Student: The target is shikimate dehydrogenase from Pontibacter: MRRFGLIGKKLGHSFSKKYFTEKFAREGIADAAYELYELPQVEALPALLRQEPELVGLNVTVPYKEQVMPLLDELDAAAAKIGAVNTIKISGGKAKGYNTDFLGFKGSLEDFYPEQERGQALVLGTGGAAKAVWAALDALGVPYVRVSRQEAEGQLSYRQLTPALLQKYNLVVNTTPLGMYPQVQEAPELPYSSITPEHYIYDLVYNPEQTLLMQRSAANGAKTLNGLPMLYRQADAAWSIWNSEY

The starting minibinder is: MSLKEKVKKEYEEASEKFEEFKKKYKKAMKNEDKLSEEEKKKLKERFKEIKEDYEVVRDRFKGVEQSGGHATKKYLKALLEMIKEVLEKIK

The two are predicted to dock like this:
């Protein structure tokens, strides 16, 4: 039996567990199971791999996407460049890290944000998900500015987002958990009245499917997308990686 | 000296050199230094590049410290080369 799983520090309901469990049932894959592995510290991973020799694939979620990297035998070139891993393939006793968040975001953004309308982006948040977004924007040639709670050289605080500034950036990507269930009444601090039909708002949150950020933006005519297309794309990419011969 | 000790030593030097570089940058950007607007733009671009590269090195070294002694040789070698590149750019 091939075992797959998700590692993280605190794991509740998991999209990945539901997705792969349903996939295995739907496709008649009887020799696979997907489990949750809570690790109190990331350095518990080597022991897990020794104790569970049937493990052939893992996903990695917060807070371990960056912290797992030193523990791996190899890193895919894209994952190394991005500086975060969400997918591990285990073969021949060797663990290799990949980043399918980058692939998922880039693909969904290409569908959402037409090449002829691409301008500049604001990226809200600076964690591991933001790194995949930054890498995708670089790959697409879209300039961006990082936004966080604290202003610093090369990034903006939310208080610095004036109406005039927002008009310079026609793509806003939220990588923060603001607005994620159960705190659905939260949203990033933006001058929402300055959002226009020329804006593209991509919220990496997927639950609820319509976040307060998206609702307020759409009320001013913006185009909006949630994180669900990215989520499916990254899971499909992980499955392809785990099943690749080699 | 072990590879891990080499990485730590070189990281500590990079940390010190980056702090010195940051202080020099802040001083140069004050009006009293009287740089032209073009000189300021070039200095900002260089600072941004070095800062971003340093931040990657810092975060990866933190990961090595959090690894409980399980950082792989391949990872440590790659990190050591990244640290040396930051030090070279600061020069």
């Amino acid at each position: 039996m091939r075992r797959f799983g998700l590692i993280g520090k605190k794991l509740g309901h998991s999209f990945s567990k539901k997705y792969f469990t349903e996939k295995f049932a739907r496709e008649g894959i009887a020799d696979a199971a997907y489990e949750l592995y809570e690790l109190p510290q990331v350095e518990a991973l080597p022991a897990l791999l020794r104790q569970e020799p049937e493990l052939v694939g893992l996903n990695v979620t917060v807070p371990y996407k960056e912290q797992v990297m030193p523990l791996l035998d190899e890193l895919d070139a894209a994952a190394a460049k991005i500086g975060a891993v969400n997918t591990i393939k285990i073969s021949g006793g060797k663990a290799k890290g990949y980043n399918t968040d980058f692939l998922g975001f880039k693909g969904s953004l290409e569908d959402f944000y037409p090449e002829q309308e691409r301008g500049q982006a604001l990226v809200l948040g600076t964690g591991g998900a933001a790194k995949a977004v930054w890498a995708a924007l670089d790959a697409l040639g879209v300039p961006y500015v990082r936004v966080s709670r604290q202003e610093a050289e090369g990034q903006l605080s939310y208080r610095q987002l004036t109406p005039a500034l927002l008009q310079k950036y026609n793509l806003v990507v939220n990588t923060t958990p603001l607005g994620m269930y159960p705190q659905v009444q939260e949203a990033p601090e933006l001058p929402y009245s300055s959002i226009t039909p020329e804006h593209y708002i991509y919220d990496l949150v997927y639950n609820p499917e319509q976040t307060l950020l998206m609702q307020r933006s759409a009320a001013n005519g913006a185009k909006t997308l949630n994180g669900l297309p990215m989520l499916y794309r990254q899971a499909d990419a992980a499955w392809s990686i785990w099943n690749s011969e080699y | 000296m072990s590879l891990k000790e080499k990485v730590k030593k070189e990281y500590e030097e990079a940390s010190e050199k980056f702090e010195e570089f940051k202080k020099k940058y802040k001083k140069a950007m004050k009006n009293e230094d009287k740089l032209s607007e073009e000189e300021k733009k070039k200095l900002k671009e260089r600072f941004k590049e070095i800062k971003e590269d340093y931040e990657v090195v810092r975060d990866r070294f933190k990961g090595v410290e959090q690894s409980g002694g399980h950082a792989t040789k391949k990872y440590l070698k790659a990190l050591l080369e990244m640290i040396k590149e930051v030090l070279e750019k600061i020069k």

Tutor: Every structure here, and every gain, loss or lack of change, is computed rather than measured.

Student: What do E55D, Q66H and A71I do to the binder?

Tutor: Together they are expected to reduce affinity greatly. Originally, binder E55 only grazes target R146, Q66 grazes target V42, E43 and Q67, and A71 grazes target P70. The variant cannot be placed reliably, and those light contacts don't explain the loss.

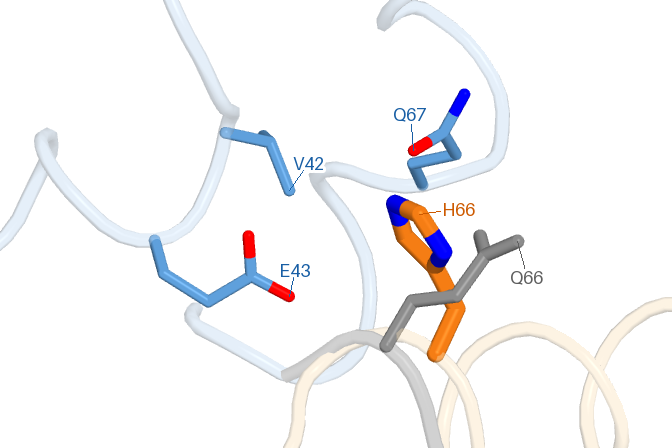
Q66H near target V42, E43 and Q67, with the old side chain gray, the new one orange and target residues blue. Each close-up shows one of several predicted models, with close polar atoms joined by dashes; the text goes by what most predictions agree on, which may be fewer bonds.

Student: What about R60Q on the starting design?

Tutor: It is predicted to be harmful. R60, in binder helix 2, hydrogen-bonds to the backbone of target A80. The variant's placement is uncertain, but the shorter, neutral glutamine may be unable to keep that bond.

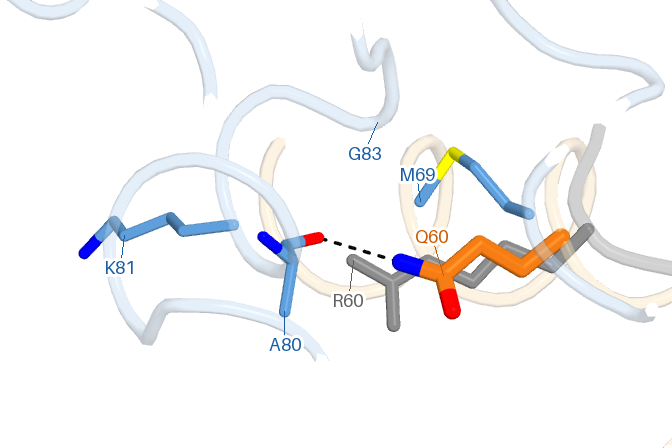
R60Q near target M69, A80, K81 and G83.

Student: And Q66T with K74E?

Tutor: The pair is predicted to be very harmful, leaving no dependable binding arrangement. K74, in binder helix 3, lies at the edge of target D73 and E74. A glutamate might repel these acids, though its effect can't be separated from that of Q66T.

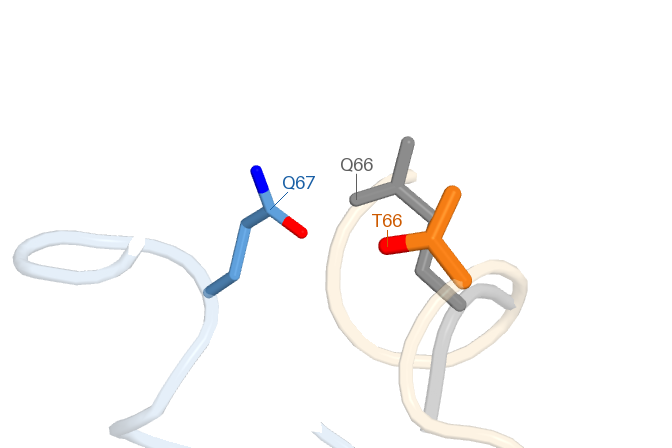
Q66T near target Q67, with the variant laid onto the earlier design's pose.

Student: How do R60N and Y75F fare?

Tutor: They are expected to reduce affinity sharply. The binder gives up the arginine that bonds to target A80, along with the hydroxyl of Y75, whose ring rests on target M69, P70 and L75. Where the new side chains would sit is unclear.

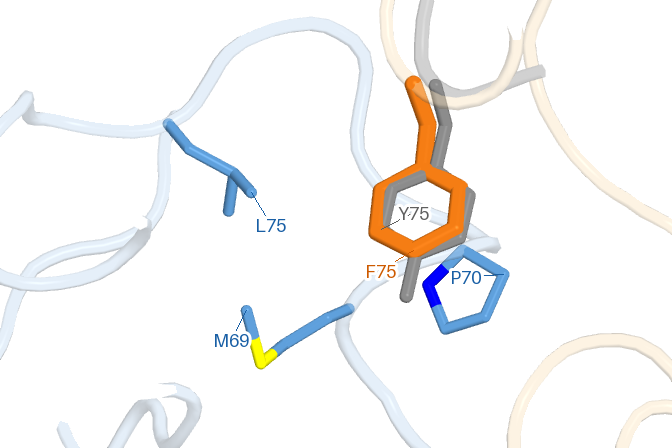
Y75F near target M69, P70 and L75.

Student: What does S67E do alone?

Tutor: It is predicted to be very harmful. This helix 2 serine lightly meets target E43, P70 and L71. No trustworthy complex emerges, but glutamate would plausibly crowd a negative charge between an acid and nonpolar side chains.

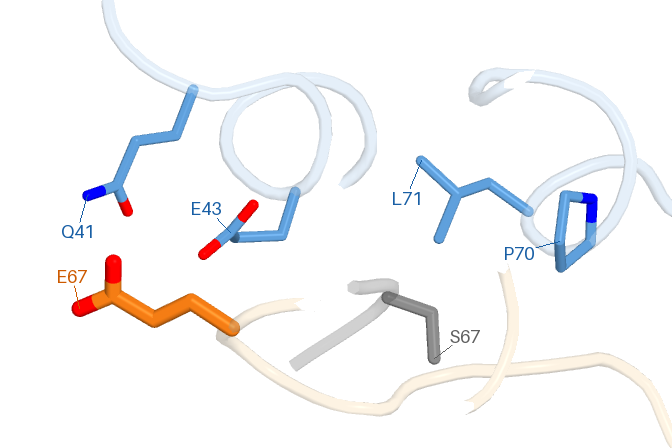
S67E laid onto the earlier design's pose, near target Q41, E43, P70 and L71.

Student: What about Y25D, K51R and H70L?

Tutor: These are expected to enhance affinity, and this becomes the working design. In the binder's loop, H70 lies against target P46 and L71, whereas leucine meets target E43 and L71. Binder positions 25 and 51 lose hydrogen bonds to target E153, with D25 now near that acid and R51 near the like charge of target R146. Binder T72 also loses its bond to target L72. Leucine's nonpolar fit may outweigh these costs, but it isn't tested alone.

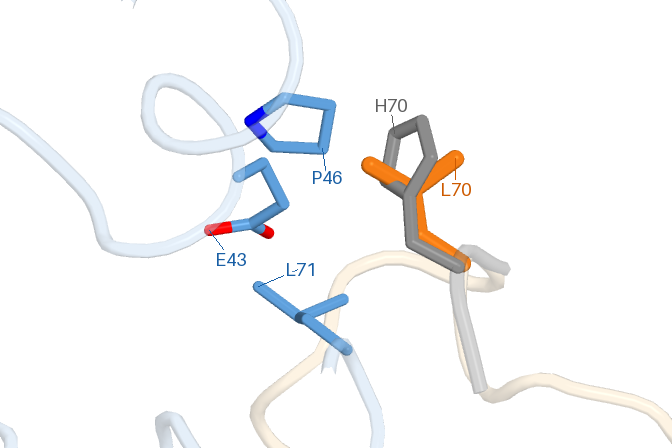
H70L near target E43, P46 and L71.

Student: And if that leucine changes, as in L70N?

Tutor: That is predicted to be harmful. Asparagine only skims target E43, P70 and L71, although binder T72 gains contact with target L71. Since asparagine is similar in size but polar, leucine's hydrophobic surface probably matters here.

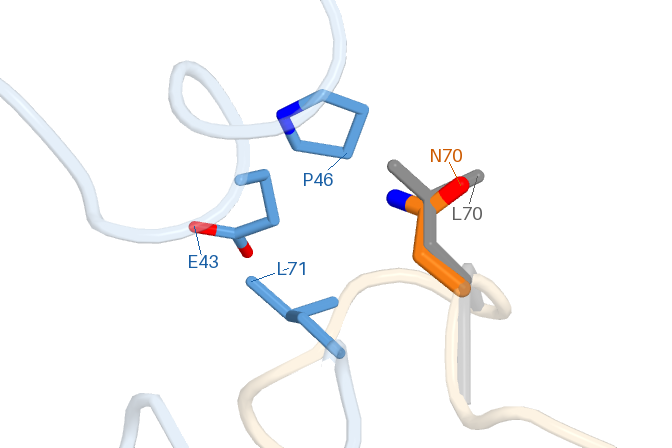
L70N near target E43, P46 and L71.

Student: What comes of F47Y, Q66K and Y75F?

Tutor: The combination is predicted to be harmless but no improvement, so it isn't kept. Binder Y47 adds a hydrogen bond to the ring's existing contact with target E153, while K66 lets go of target Q67. Binder F75 still covers target M69, P70 and L75, suggesting that this contact needs no hydroxyl.

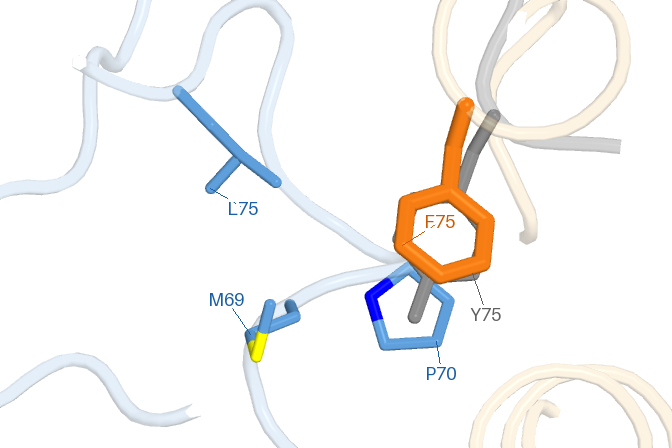
Y75F beside target M69, P70 and L75.

Student: How about G63L?

Tutor: It is expected to enhance affinity, and it joins the working design. Glycine in helix 2 scarcely reaches target Q67 and P70, while leucine nestles against both and against target E66, probably filling empty space. Binder T72 also regains its contact with target L71 and its bond to the backbone of target L72, although binder F47 leaves target E153.

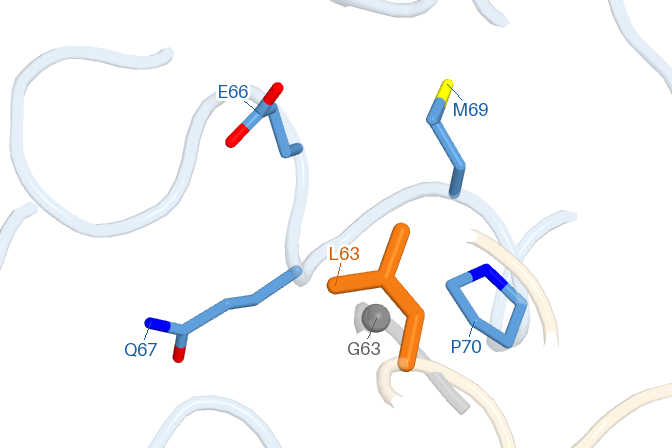
G63L near target E66, Q67, M69 and P70.

Student: What happens with F47Y and S67V?

Tutor: They are predicted to be helpful, and both carry forward. Unlike F47 in the previous working design, Y47 touches and hydrogen-bonds to target E153. Valine fits against target E43, P70 and L71, which serine hardly reaches, so a small nonpolar group seems to suit this spot. Binder R51 also gains contact with target E153. Either substitution could supply the benefit.

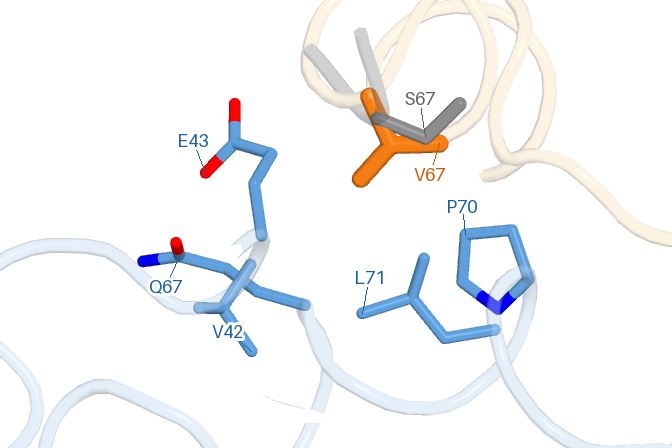
S67V near target V42, E43, Q67, P70 and L71.

Student: And Y47R with L63V?

Tutor: This design is expected to reduce affinity. Binder R47 has no lasting hold on target E153, and the shorter V63 keeps target Q67 and P70 but misses E66. Binder T72 and K74 also lose contact with target L72 and E74, respectively, so the cost may be spread out.

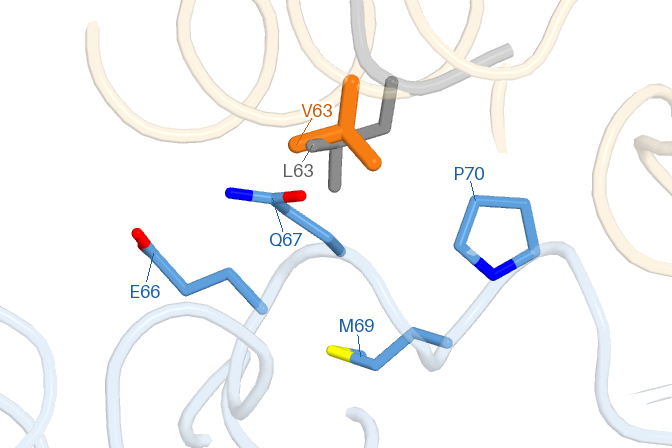
L63V near target E66, Q67, M69 and P70.

Student: What about L63G, L70R and Y75F?

Tutor: They are predicted to be very harmful. Binder G63 retains only a faint contact with target P70, and R70 keeps target E43 but loses L71. The ring at binder position 75 keeps its partners, so the lost leucine contacts are the likelier cause.

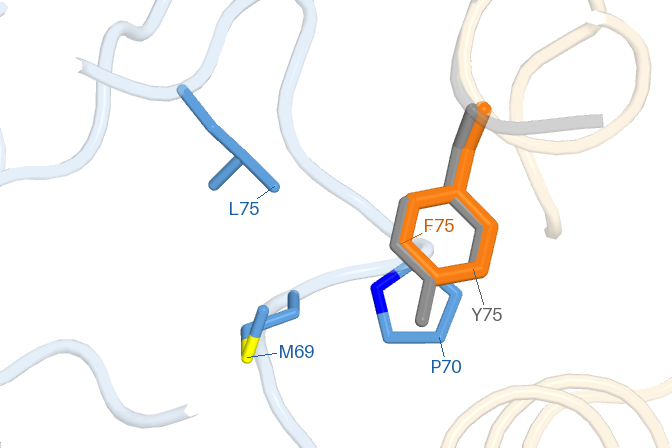
Y75F with target M69, P70 and L75.

Student: What does Y47K do by itself?

Tutor: It is predicted to be harmless, with no gain, and Y47 stays. Lysine only brushes target E153, so tyrosine's hydrogen bond appears dispensable. That hints that S67V matters more in their earlier pairing.

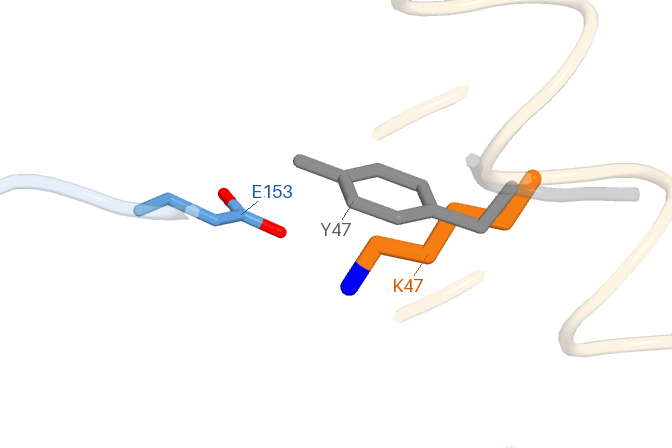
Y47K near target E153.

Student: And K22R?

Tutor: Affinity is expected to stay about the same, so K22 remains. Neither side chain at this helix 1 position makes persistent contact with the target, and the charge is conserved.

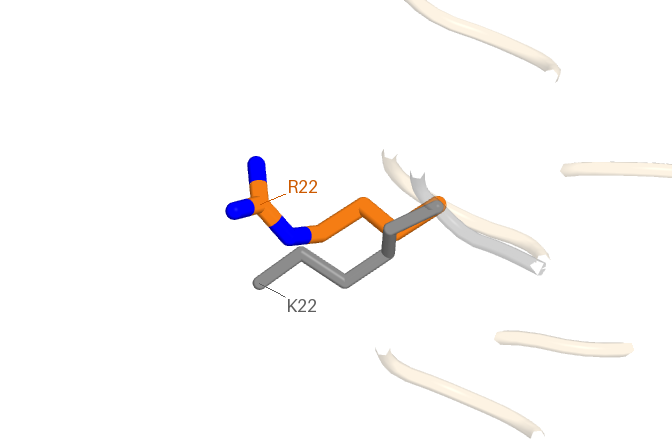
K22R, with no target residue close enough to be drawn.

Student: How do R60F and Q66R fare?

Tutor: The pair is expected to reduce affinity greatly. Binder F60 lies against target M69 and A80, and R66 makes firmer contact with target Q67 than glutamine does. But a phenyl ring can't donate arginine's hydrogen bond to the backbone of target A80, and the added contacts apparently don't compensate.

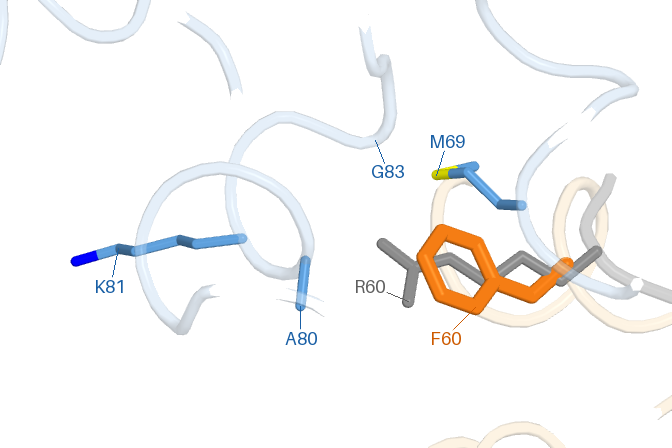
R60F near target M69, A80, K81 and G83.

Student: What about Q66K alone?

Tutor: It is predicted to be neutral and isn't adopted. Where glutamine grazes target E43 and Q67, lysine forms a salt bridge with the former and leans on the latter. The cost of drawing charges away from water may cancel their attraction.

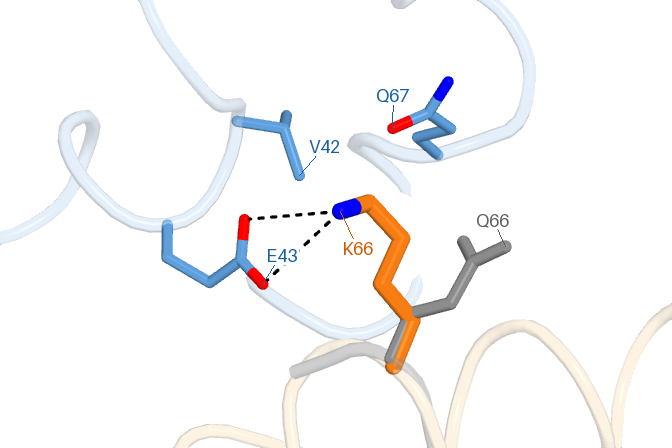
Q66K near target V42, E43 and Q67.

Student: And Q66M, L70H and Y75R?

Tutor: That set is predicted to be very harmful, and the binder has no reliable position on the target. Besides changing the lightly engaged Q66, it puts polar groups in place of the leucine against target L71 and the ring over target M69, P70 and L75. That probably suits this nonpolar surface poorly, though no single substitution can be blamed.

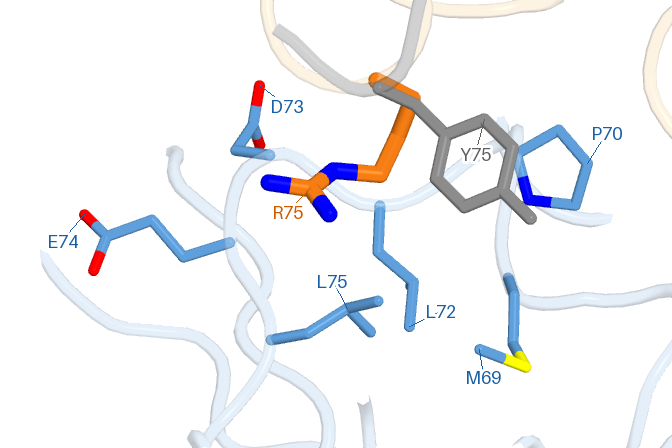
Y75R near target M69, P70, L72, D73, E74 and L75.

Student: Which design ranks best overall?

Tutor: The one carrying Y25D, F47Y, K51R, G63L, S67V and H70L, which together are expected to enhance affinity greatly over the start: MSLKEKVKKEYEEASEKFEEFKKKDKKAMKNEDKLSEEEKKKLKERYKEIREDYEVVRDRFKLVEQVGGLATKKYLKALLEMIKEVLEKIK

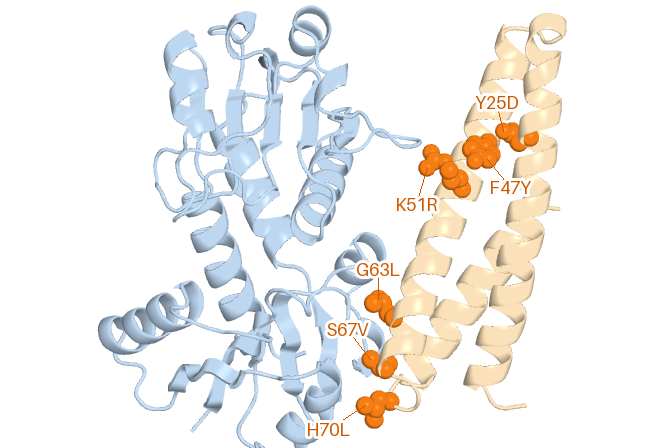
The whole final complex, with the target pale blue, the binder pale orange and side chains that differ from the start as orange spheres.

Student: So what does this target want from a binder?

Tutor: The predictions favor nonpolar cover around target M69, P70 and L71. On the binder, that means leucine at 63 and 70, valine at 67 and an aromatic ring at 75. They also favor keeping R60, which bonds to the backbone of target A80, as every design replacing it fares worse. Binder T72 hydrogen-bonds to the backbone at target P70 and L72, though it is never varied.

Binder Y47 and R51 meet target E153 through a hydrogen bond and a salt bridge, yet lysine serves about as well at 47, and an extra salt bridge from 66 brings no predicted gain. The predictions argue against glycine at 63, glutamate at 67 and asparagine at 70. Less certainly, because they appear only in combinations, an acid at 74 and arginine at 70 or 75 are also best avoided.